# Editing a minibinder against a Thermoplasma isochorismatase-like protein

A phenylalanine sits on a strand of the target, an isochorismatase-like domain-containing protein from Thermoplasma, with a tyrosine and arginines nearby. A 67-residue minibinder is modelled against this surface. All structures and binding outcomes here are computed, not measured.

Target sequence: MDKKVATDKRSALLVIDVQKAWDDPGLGHRNNPNAEYRTADLIREFRDHGLKIIHVRHFSYDERSPFRPGMQSFEFKDQALPAEGEIVITKRVNSAFIGTDLDVILRRLDLRRIFVVGLTTDHCVSTTVRMAGNMGFEAYLVEDACATFDRSDPWGRVIPAETVHLVNIASIDGEFGKVIRSSDISYE

Starting binder: MDLIEFVKSLIENSDDLPEEFQTFKEQAEELYELLKKEKEGKATDVEIFLIKVLIEQVFRYLDLYFN

Co-folded model of the target and the binder:
């Protein structure tokens, strides 16, 4: 029996770092090639139901970084362009809660159920979901709307992106939040 | 009151804010230092972008606190 996760007025979609920088060919092989399509579907559903959407973008001081403001790579991908009235948070570290007003926004707007999507599963998504869970939010990682890349360990062994993704969602599920698929969400 | 002095005043009065505003003082302090740097003509283009971000965050804190 499949159990759906309902949205309500206390629900928010948190869209993590869906920026053009992730298309850099130097990043290597990526899993979940449809993650941005799933993100776009979720954004549309949240908008259609009047639910809150919070967009997070990553910013780097490093002049060589694709996350440097002023570069085209810094911009949101078309699938996750913020609409007028939707909140945009700019972060400088992996957690969307650090150095931002995310915690205040969530608490003052009474947003308790947080659906998290974006890039990367193991870095910014993972860090943010883990922190949300520790802070007492009801966090859902929407795994088919997240993606990551191949990672090298310190000895040069390549861990495939799908393995990196699976280990991280397994580590999060039941401990910091719940791992779900976009089709598990029900809208009222 | 100019923006630099306004932000300084916010910092001086931030200790009375609820716990969920703990990052407010840190962001206001960073904004204050960047605004001084910009006034001296020393801010980089990335720092000017960050000023805009921090202005938005600080004023959003105020809006959430008072409304």
């Amino acid at each position: 029996m499949d159990k759906k996760v309902a949205t309500d007025k206390r629900s928010a979609l948190l869209v993590i770092d869906v920026q053009k920088a992730w298309d850099d060919p130097g990043l290597g092989h990526r899993n979940n090639p449809n993650a941005e399509y799933r993100t776009a579907d979720l954004i549309r559903e949240f908008r259609d139901h009047g639910l809150k959407i919070i967009h997070v973008r990553h910013f780097s001081y490093d002049e060589r970084s694709p996350f440097r403001p002023g570069m085209q790579s810094f911009e949101f991908k078309d699938q996750a362009l913020p609409a007028e009235g939707e909140i945009v948070i700019t972060k400088r570290v992996n957690s969307a809660f650090i150095g931002t007003d995310l915690d205040v926004i969530l608490r003052r707007l009474d947003l308790r159920r947080i659906f998290v999507v974006g890039l990367t599963t193991d870095h910014c998504v993972s860090t943010t979901v883990r922190m949300a869970g520790n802070m007492g939010f009801e966090a859902y990682l929407v795994e088919d709307a997240c993606a990551t890349f191949d990672r090298s360990d310190p000895w040069g062994r390549v861990i495939p992106a799908e393995t990196v993704h699976l280990v991280n969602i397994a580590s999060i599920d039941g401990e910091f939040g719940k791992v779900i698929r976009s089709s598990d969400i029900s809208y009222e | 009151m100019d923006l630099i002095e306004f932000v300084k005043s916010l910092i001086e009065n931030s200790d009375d804010l609820p716990e969920e505003f703990q990052t407010f003082k840190e962001q206001a302090e960073e904004l204050y230092e960047l605004l001084k740097k910009e006034k001296e003509g020393k801010a980089t283009d990335v720092e000017i972008f960050l000023i805009k971000v921090l202005i938005e965050q600080v004023f959003r804190y105020l809006d959430l606190y008072f409304n």

That phenylalanine is target F59. The binder's third helix runs from it, across target T90, to the target helix carrying D101, V104, I105 and R108. The binder's second helix reaches target R92 and G99. Each round edits the reference, meaning the best design so far.

## Round 1: V46F/F49L/V53Q/L64A

Along the third helix, binder V46 and F49 touch target F59, V53 meets target T90, and L64 rests on the target helix. What does V46F/F49L/V53Q/L64A do?

The modelled interaction gets much weaker, and no reliable pose emerges. Disturbing hydrophobic contacts all along the helix may leave too little to anchor it.

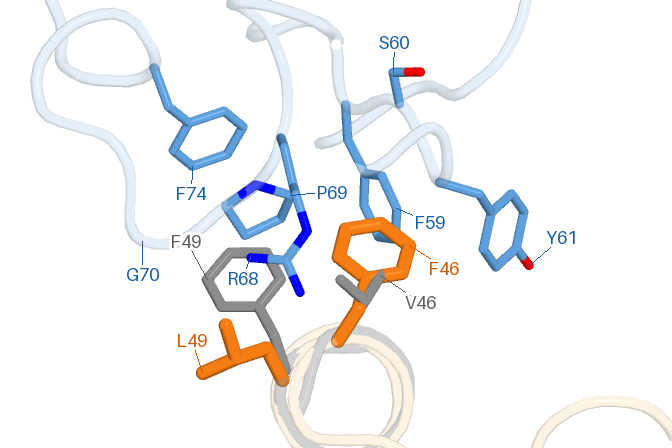
V46F/F49L overlaid on the earlier pose near target F59, Y61 and F74, with old side chains gray, new ones orange and target residues blue. Only one of the repeated predictions is pictured each time, with dashes for its possible hydrogen bonds; the text follows the consensus of the predictions, so the two can differ.

## Round 2: E30P/V46T/L50Q/L64R

Binder E30 pairs with target R92, V46 and L50 cover target F59, and L64 touches target R108. How does E30P/V46T/L50Q/L64R fare?

It is predicted to diminish binding sharply, leaving the binder's placement uncertain. Proline may distort the second helix, while polar replacements probably sacrifice hydrophobic packing.

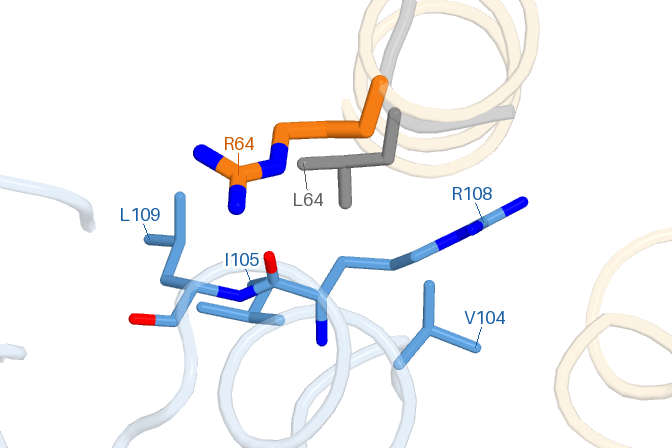
L64R overlaid on the earlier pose beside target V104, I105, R108 and L109.

## Round 3: Q27N/V46A/L50W/K52E

Binder Q27 hydrogen-bonds to the target backbone at G99 and T100, V46 and L50 share target F59, and K52 has no steady partner. What follows from Q27N/V46A/L50W/K52E?

The set is predicted to boost binding and becomes the reference. W50 spans target F59, Y61, T90 and R92, perhaps using room freed by A46, and N27 keeps the bond to target G99. Binder T23 and E47 gain contacts, while E20 loses its salt bridge to target R108. No single edit can be credited.

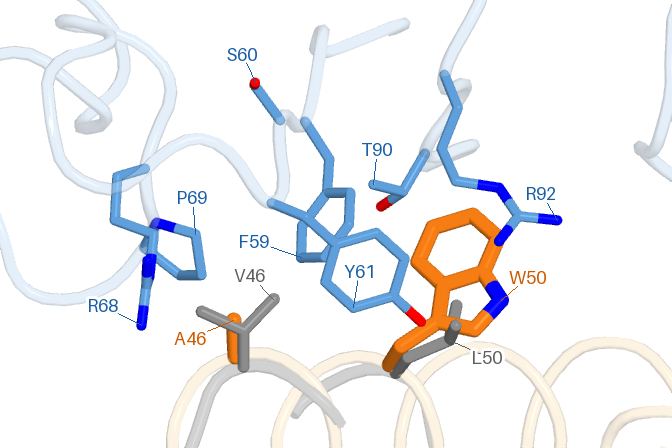
L50W/V46A among target F59, Y61, R68, T90 and R92.

## Round 4: L64M/Y65D

Binder L64 nestles among target V104, I105, R108 and L109, while Y65 grazes that arginine. Does L64M/Y65D suit this helix?

The pair is computed to be unfavorable. M64 gains a backbone hydrogen bond to target R108 but leaves L109, and binder R60 loses its bond to target V88, suggesting a shifted fit.

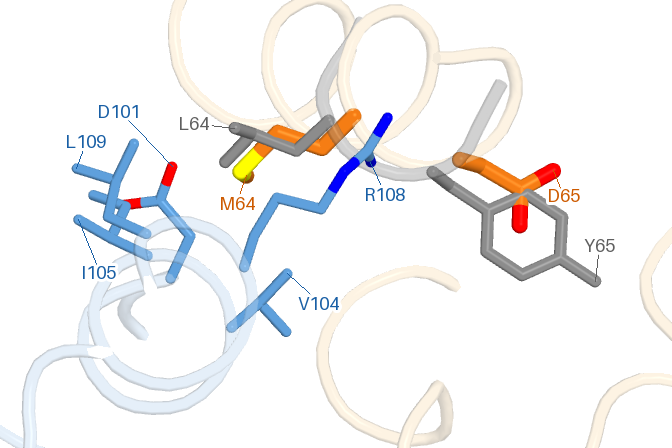
L64M/Y65D facing target V104, I105, R108 and L109.

## Round 5: D15E/E20K/L62I

Binder D15 in the first helix, E20 in a loop and L62 in the third helix all lack steady target contacts. Does D15E/E20K/L62I matter?

The modelled interaction gets stronger, and all three edits carry forward. The new residues also lack steady partners, although binder Y65 now meets target V104. The contacts do not readily explain the gain.

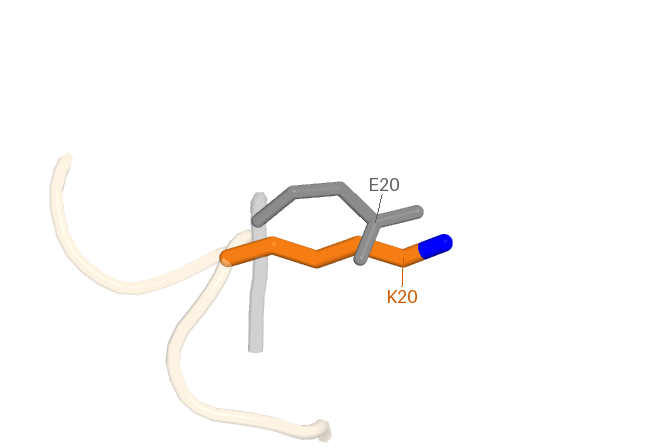
E20K, with no target residue close enough to draw.

## Round 6: N27V/R60Q

Binder N27 and R60 hydrogen-bond to the target backbone at G99 and V88, respectively, and R60 also pairs with target D101. What happens with N27V/R60Q?

Predicted binding falls steeply, with no dependable pose. Valine's side chain cannot hydrogen-bond and glutamine has no charge, so polar anchoring is probably lost.

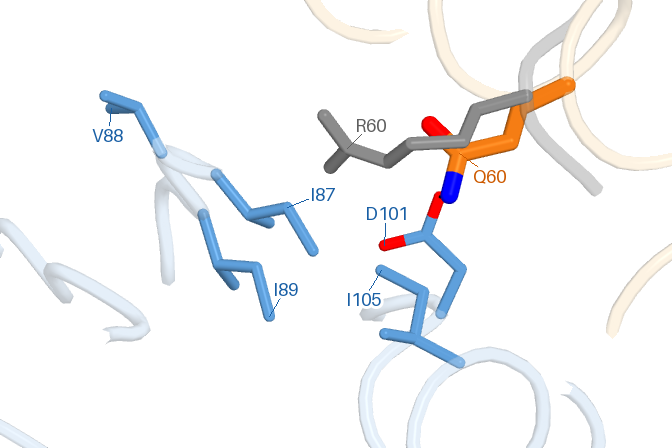
R60Q near target V88, D101 and I105.

## Round 7: L34K/Y65F

Binder L34, on the second helix, brushes target Y61, and binder Y65 lies against target V104 and R108. Where does L34K/Y65F lead?

The modelled interaction gets weaker. F65 keeps both partners, but K34 brings positive charge near target R92, a likely repulsion. Binder Q57 also loses its bond to target T90.

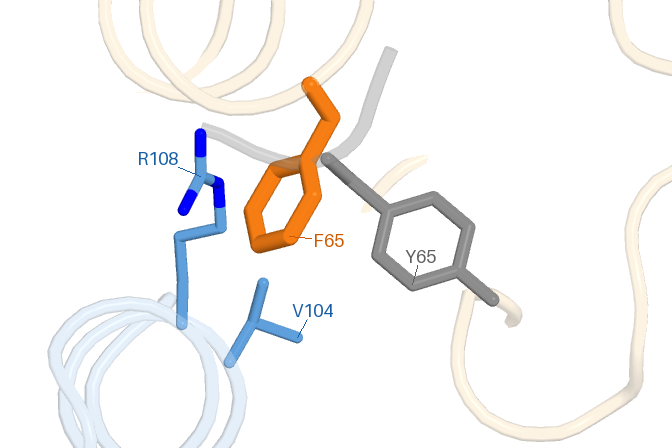
Y65F beside target V104 and R108.

## Round 8: W50A/Y61V

Binder W50 covers the patch around target F59, and binder Y61 touches target V104. How does W50A/Y61V compare?

It is predicted to diminish binding. A50 no longer reaches target T90 or R92, and V61 meets target D101 instead of V104. Lost aromatic surface plausibly outweighs new hydrogen bonds elsewhere.

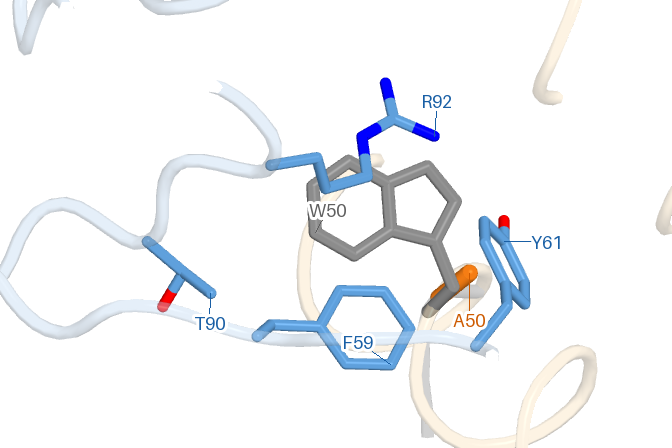
W50A with target F59, Y61, T90 and R92.

## Round 9: E30Y/L34V/Y61M/L64N

Binder E30 pairs with target R92, L34 skims target Y61, and binder Y61 and L64 lean on the target helix. What comes of E30Y/L34V/Y61M/L64N?

The combination is computed to be highly unfavorable and yields no trustworthy pose. Removing a salt bridge together with hydrophobic packing may be responsible.

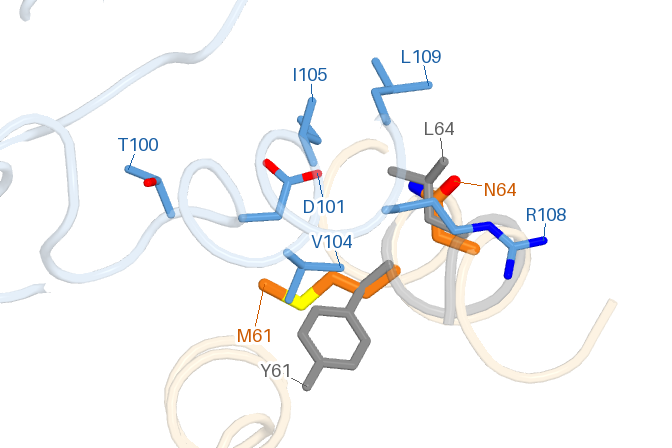
L64N/Y61M near target D101, V104, I105 and R108.

## Round 10: P18D/V53I/E56D/Q57R

Binder V53 touches target T90, whose backbone bonds to binder Q57. Binder E56 grazes target V88, and P18, in a binder loop, has no steady partner. Does P18D/V53I/E56D/Q57R help or hurt?

The modelled interaction gets far weaker. I53 still meets target T90, and R57 gains a salt bridge to target D101 and a bond to G99. However, binder N27 and R60 lose their bonds to the target backbone, so the arginine may displace existing partners.

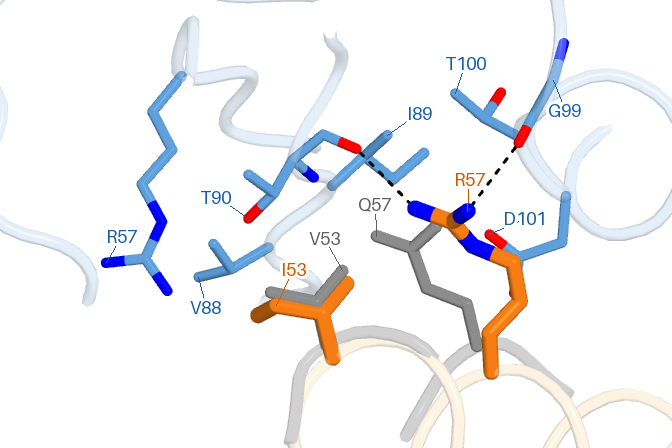
Q57R/V53I near target T90, G99 and D101.

## Round 11: A46F/W50F

Binder A46 and W50 sit one turn apart, both touching target Y61. What if A46F/W50F redistributes their bulk?

This is predicted to diminish binding greatly. F46 reaches target E63, R68 and P69, but F50 loses target Y61 and T90. Two phenyl rings apparently cannot replace one broad indole with a small neighbour.

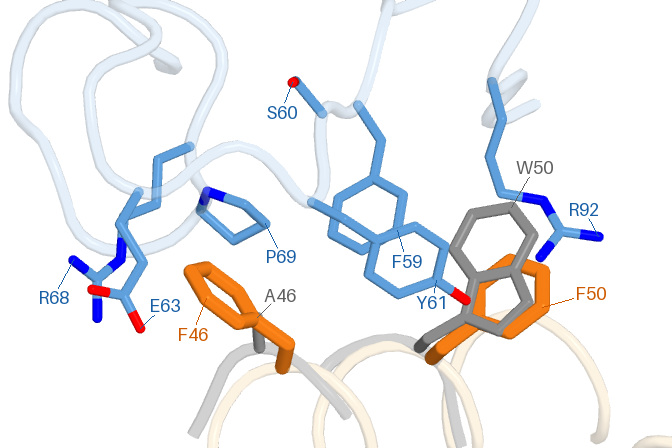
A46F/W50F among target F59, Y61, E63, R68 and R92.

## Round 12: F49M/Q57E/Y65F

Binder F49 fits among target R57, F59, P69 and F74, Q57 adjoins target D101, and Y65 meets target V104 and R108. What does F49M/Q57E/Y65F bring?

The modelled interaction becomes much weaker. M49 retains only target P69, E57 puts negative charge beside target D101, and F65 keeps its partners. Lost packing and repulsion probably combine.

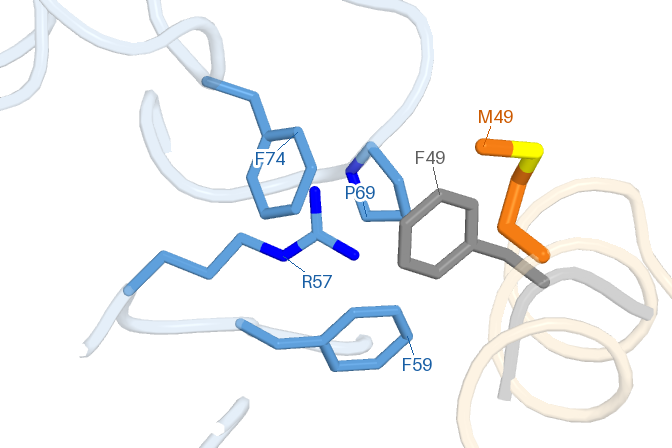
F49M amid target R57, F59, P69 and F74.

## Round 13: A46V/W50A/Y65D

Binder A46 and W50 share target Y61, while Y65 rests on target V104 and R108. How does A46V/W50A/Y65D turn out?

It is computed to be strongly unfavorable. D65 forms a salt bridge with target R108 and V46 adds contacts, but A50 gives up target T90 and R92. The gains seemingly cannot offset the missing tryptophan.

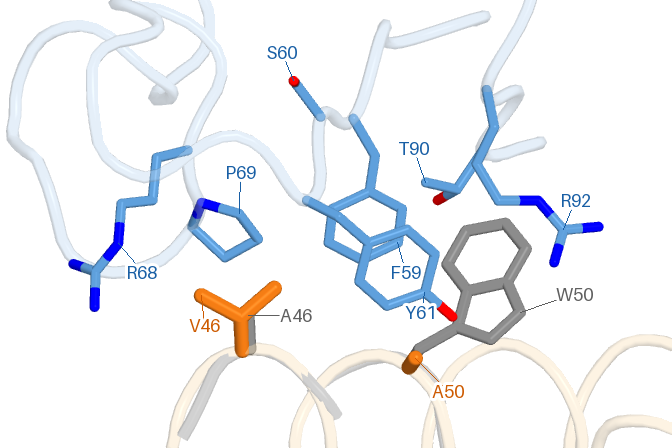
A46V/W50A beside target F59, Y61, R68, T90 and R92.

## Round 14: Q57G/Y61W

Binder Q57 bonds to the backbone of target T90, and binder Y61 contacts target V104. What is the effect of Q57G/Y61W?

The pair is predicted to diminish binding. W61 finds no new partner, G57 cannot keep the bond, and binder R60 loses its own to target V88. Glycine may also loosen the helix.

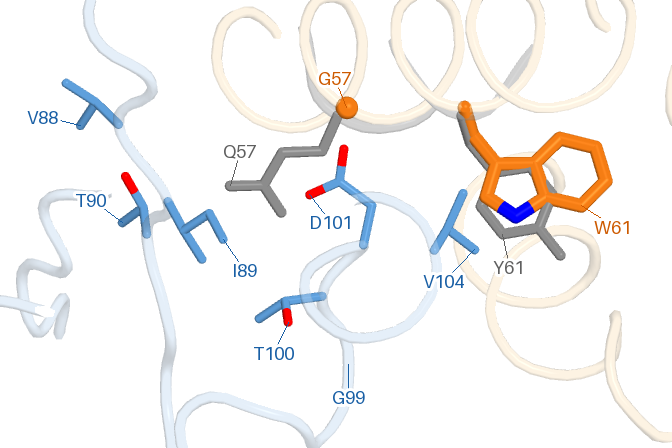
Q57G/Y61W near target V88, T90, D101 and V104.

## Round 15: A46G/E56V/L64I

Binder A46 touches target Y61, E56 skims target V88, and L64 meets target I105 and R108. Which way does A46G/E56V/L64I go?

The modelled interaction weakens markedly. G46 hardly reaches the target, V56 has no steady partner, and I64 adds target V104 but loses a backbone bond to R108. All three replacements favor helices less, which may explain the size of the drop.

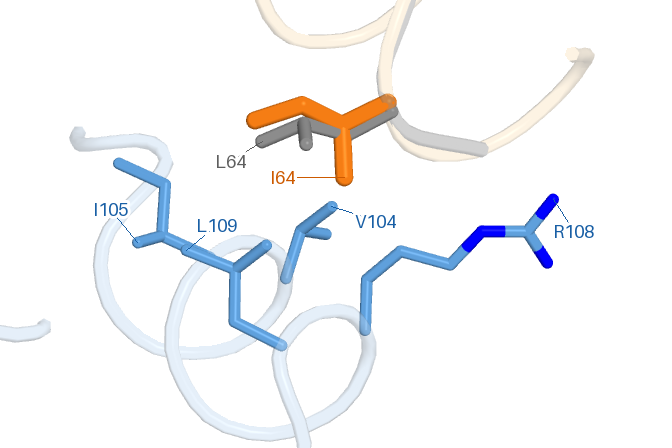
L64I against target V104, I105, R108 and L109.

## Round 16: E30D/F49Y/E56D

Binder E30 pairs with target R92, F49 sits by target F59 and F74, and E56 brushes target V88. How do the conservative edits E30D/F49Y/E56D fare?

They are computed to be very unfavorable. Y49 hydrogen-bonds to target R57 and D56 stays peripheral, but D30 loses the salt bridge, probably because aspartate is too short.

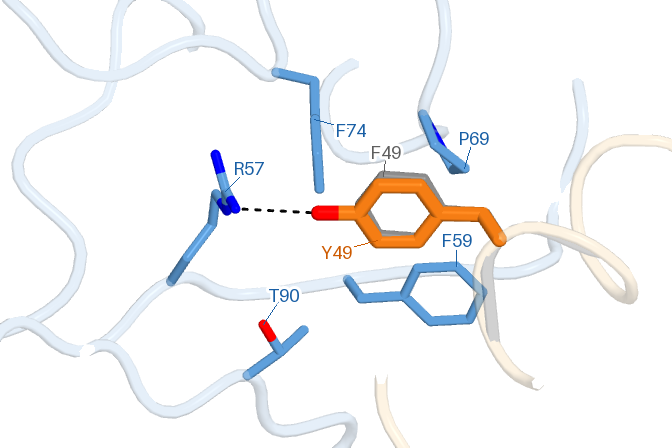
F49Y with target R57, F59, P69 and F74.

## Round 17: L10I/Y65Q

Binder L10, in the first helix, has no steady target contact, while Y65 lies on target V104 and R108. What does L10I/Y65Q change?

It is predicted to boost binding and becomes the reference. Q65 touches only target V104, and I10 still has no partner, so the contacts leave this gain unexplained.

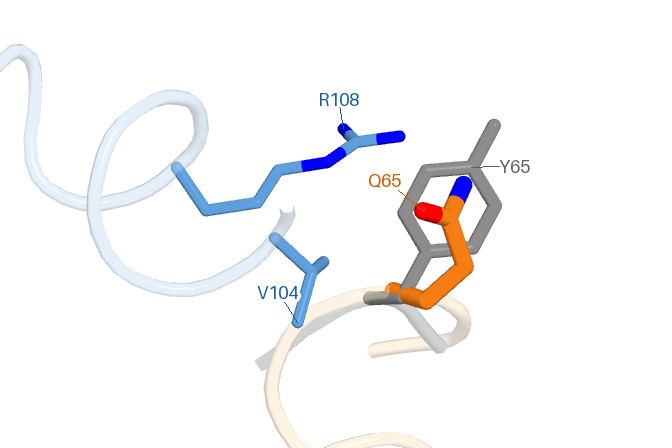
Y65Q next to target V104 and R108.

## Round 18: E30L/A46V/V53D

Binder E30 pairs with target R92, A46 meets target Y61 and R68, and V53 covers target T90. What results from E30L/A46V/V53D?

The modelled interaction gets far weaker. V46 adds target F59 and D53 hydrogen-bonds to target T90, but binder W50 and Q57 lose their hold on that threonine. The salt bridge also disappears, and partly burying aspartate is probably costly.

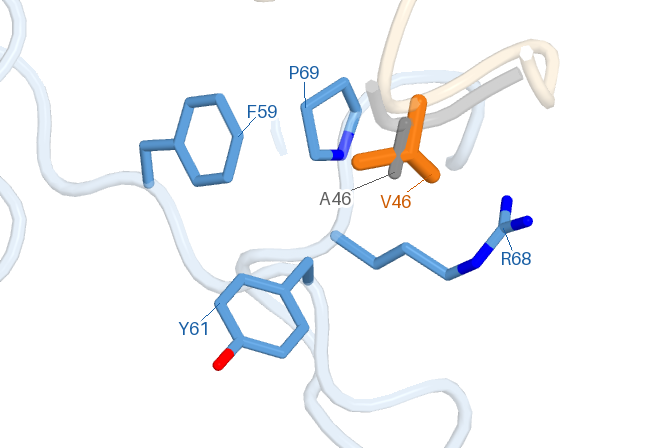
A46V near target F59, Y61, R68 and P69.

## What this target wants

The best design comes from round 17. It carries L10I/D15E/E20K/Q27N/V46A/L50W/K52E/L62I/Y65Q and is predicted to bind far better than the start.

Final binder: MDLIEFVKSIIENSEDLPEKFQTFKENAEELYELLKKEKEGKATDAEIFWIEVLIEQVFRYIDLQFN

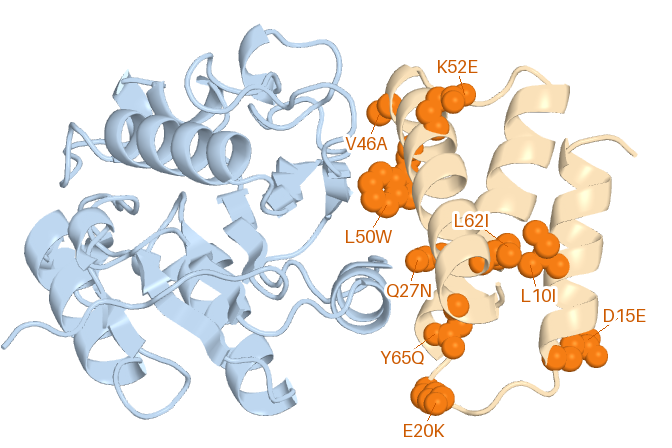
The whole final complex, with the target pale blue, the binder pale orange and side chains that differ from the start as orange spheres.

Because edits always come in groups, preferences at single positions are inferences. The predictions favor a third helix that presents aromatic F49 and broad W50 to the region around target F59, with a small alanine at binder position 46. They also favor hydrophobic V53 over target T90, and binder Y61 and L64 against the target helix.

Polar contacts appear to need a matching length and charge. Binder E30 pairs with target R92, binder R60 pairs with target D101, and the binder's neutral amides N27 and Q57 bond to the target backbone.

The predictions disfavor designs that shrink binder W50, shorten E30, make binder positions 53 or 64 polar, put glycine or proline in the contacting helices, or bring like charges near target R92 or D101.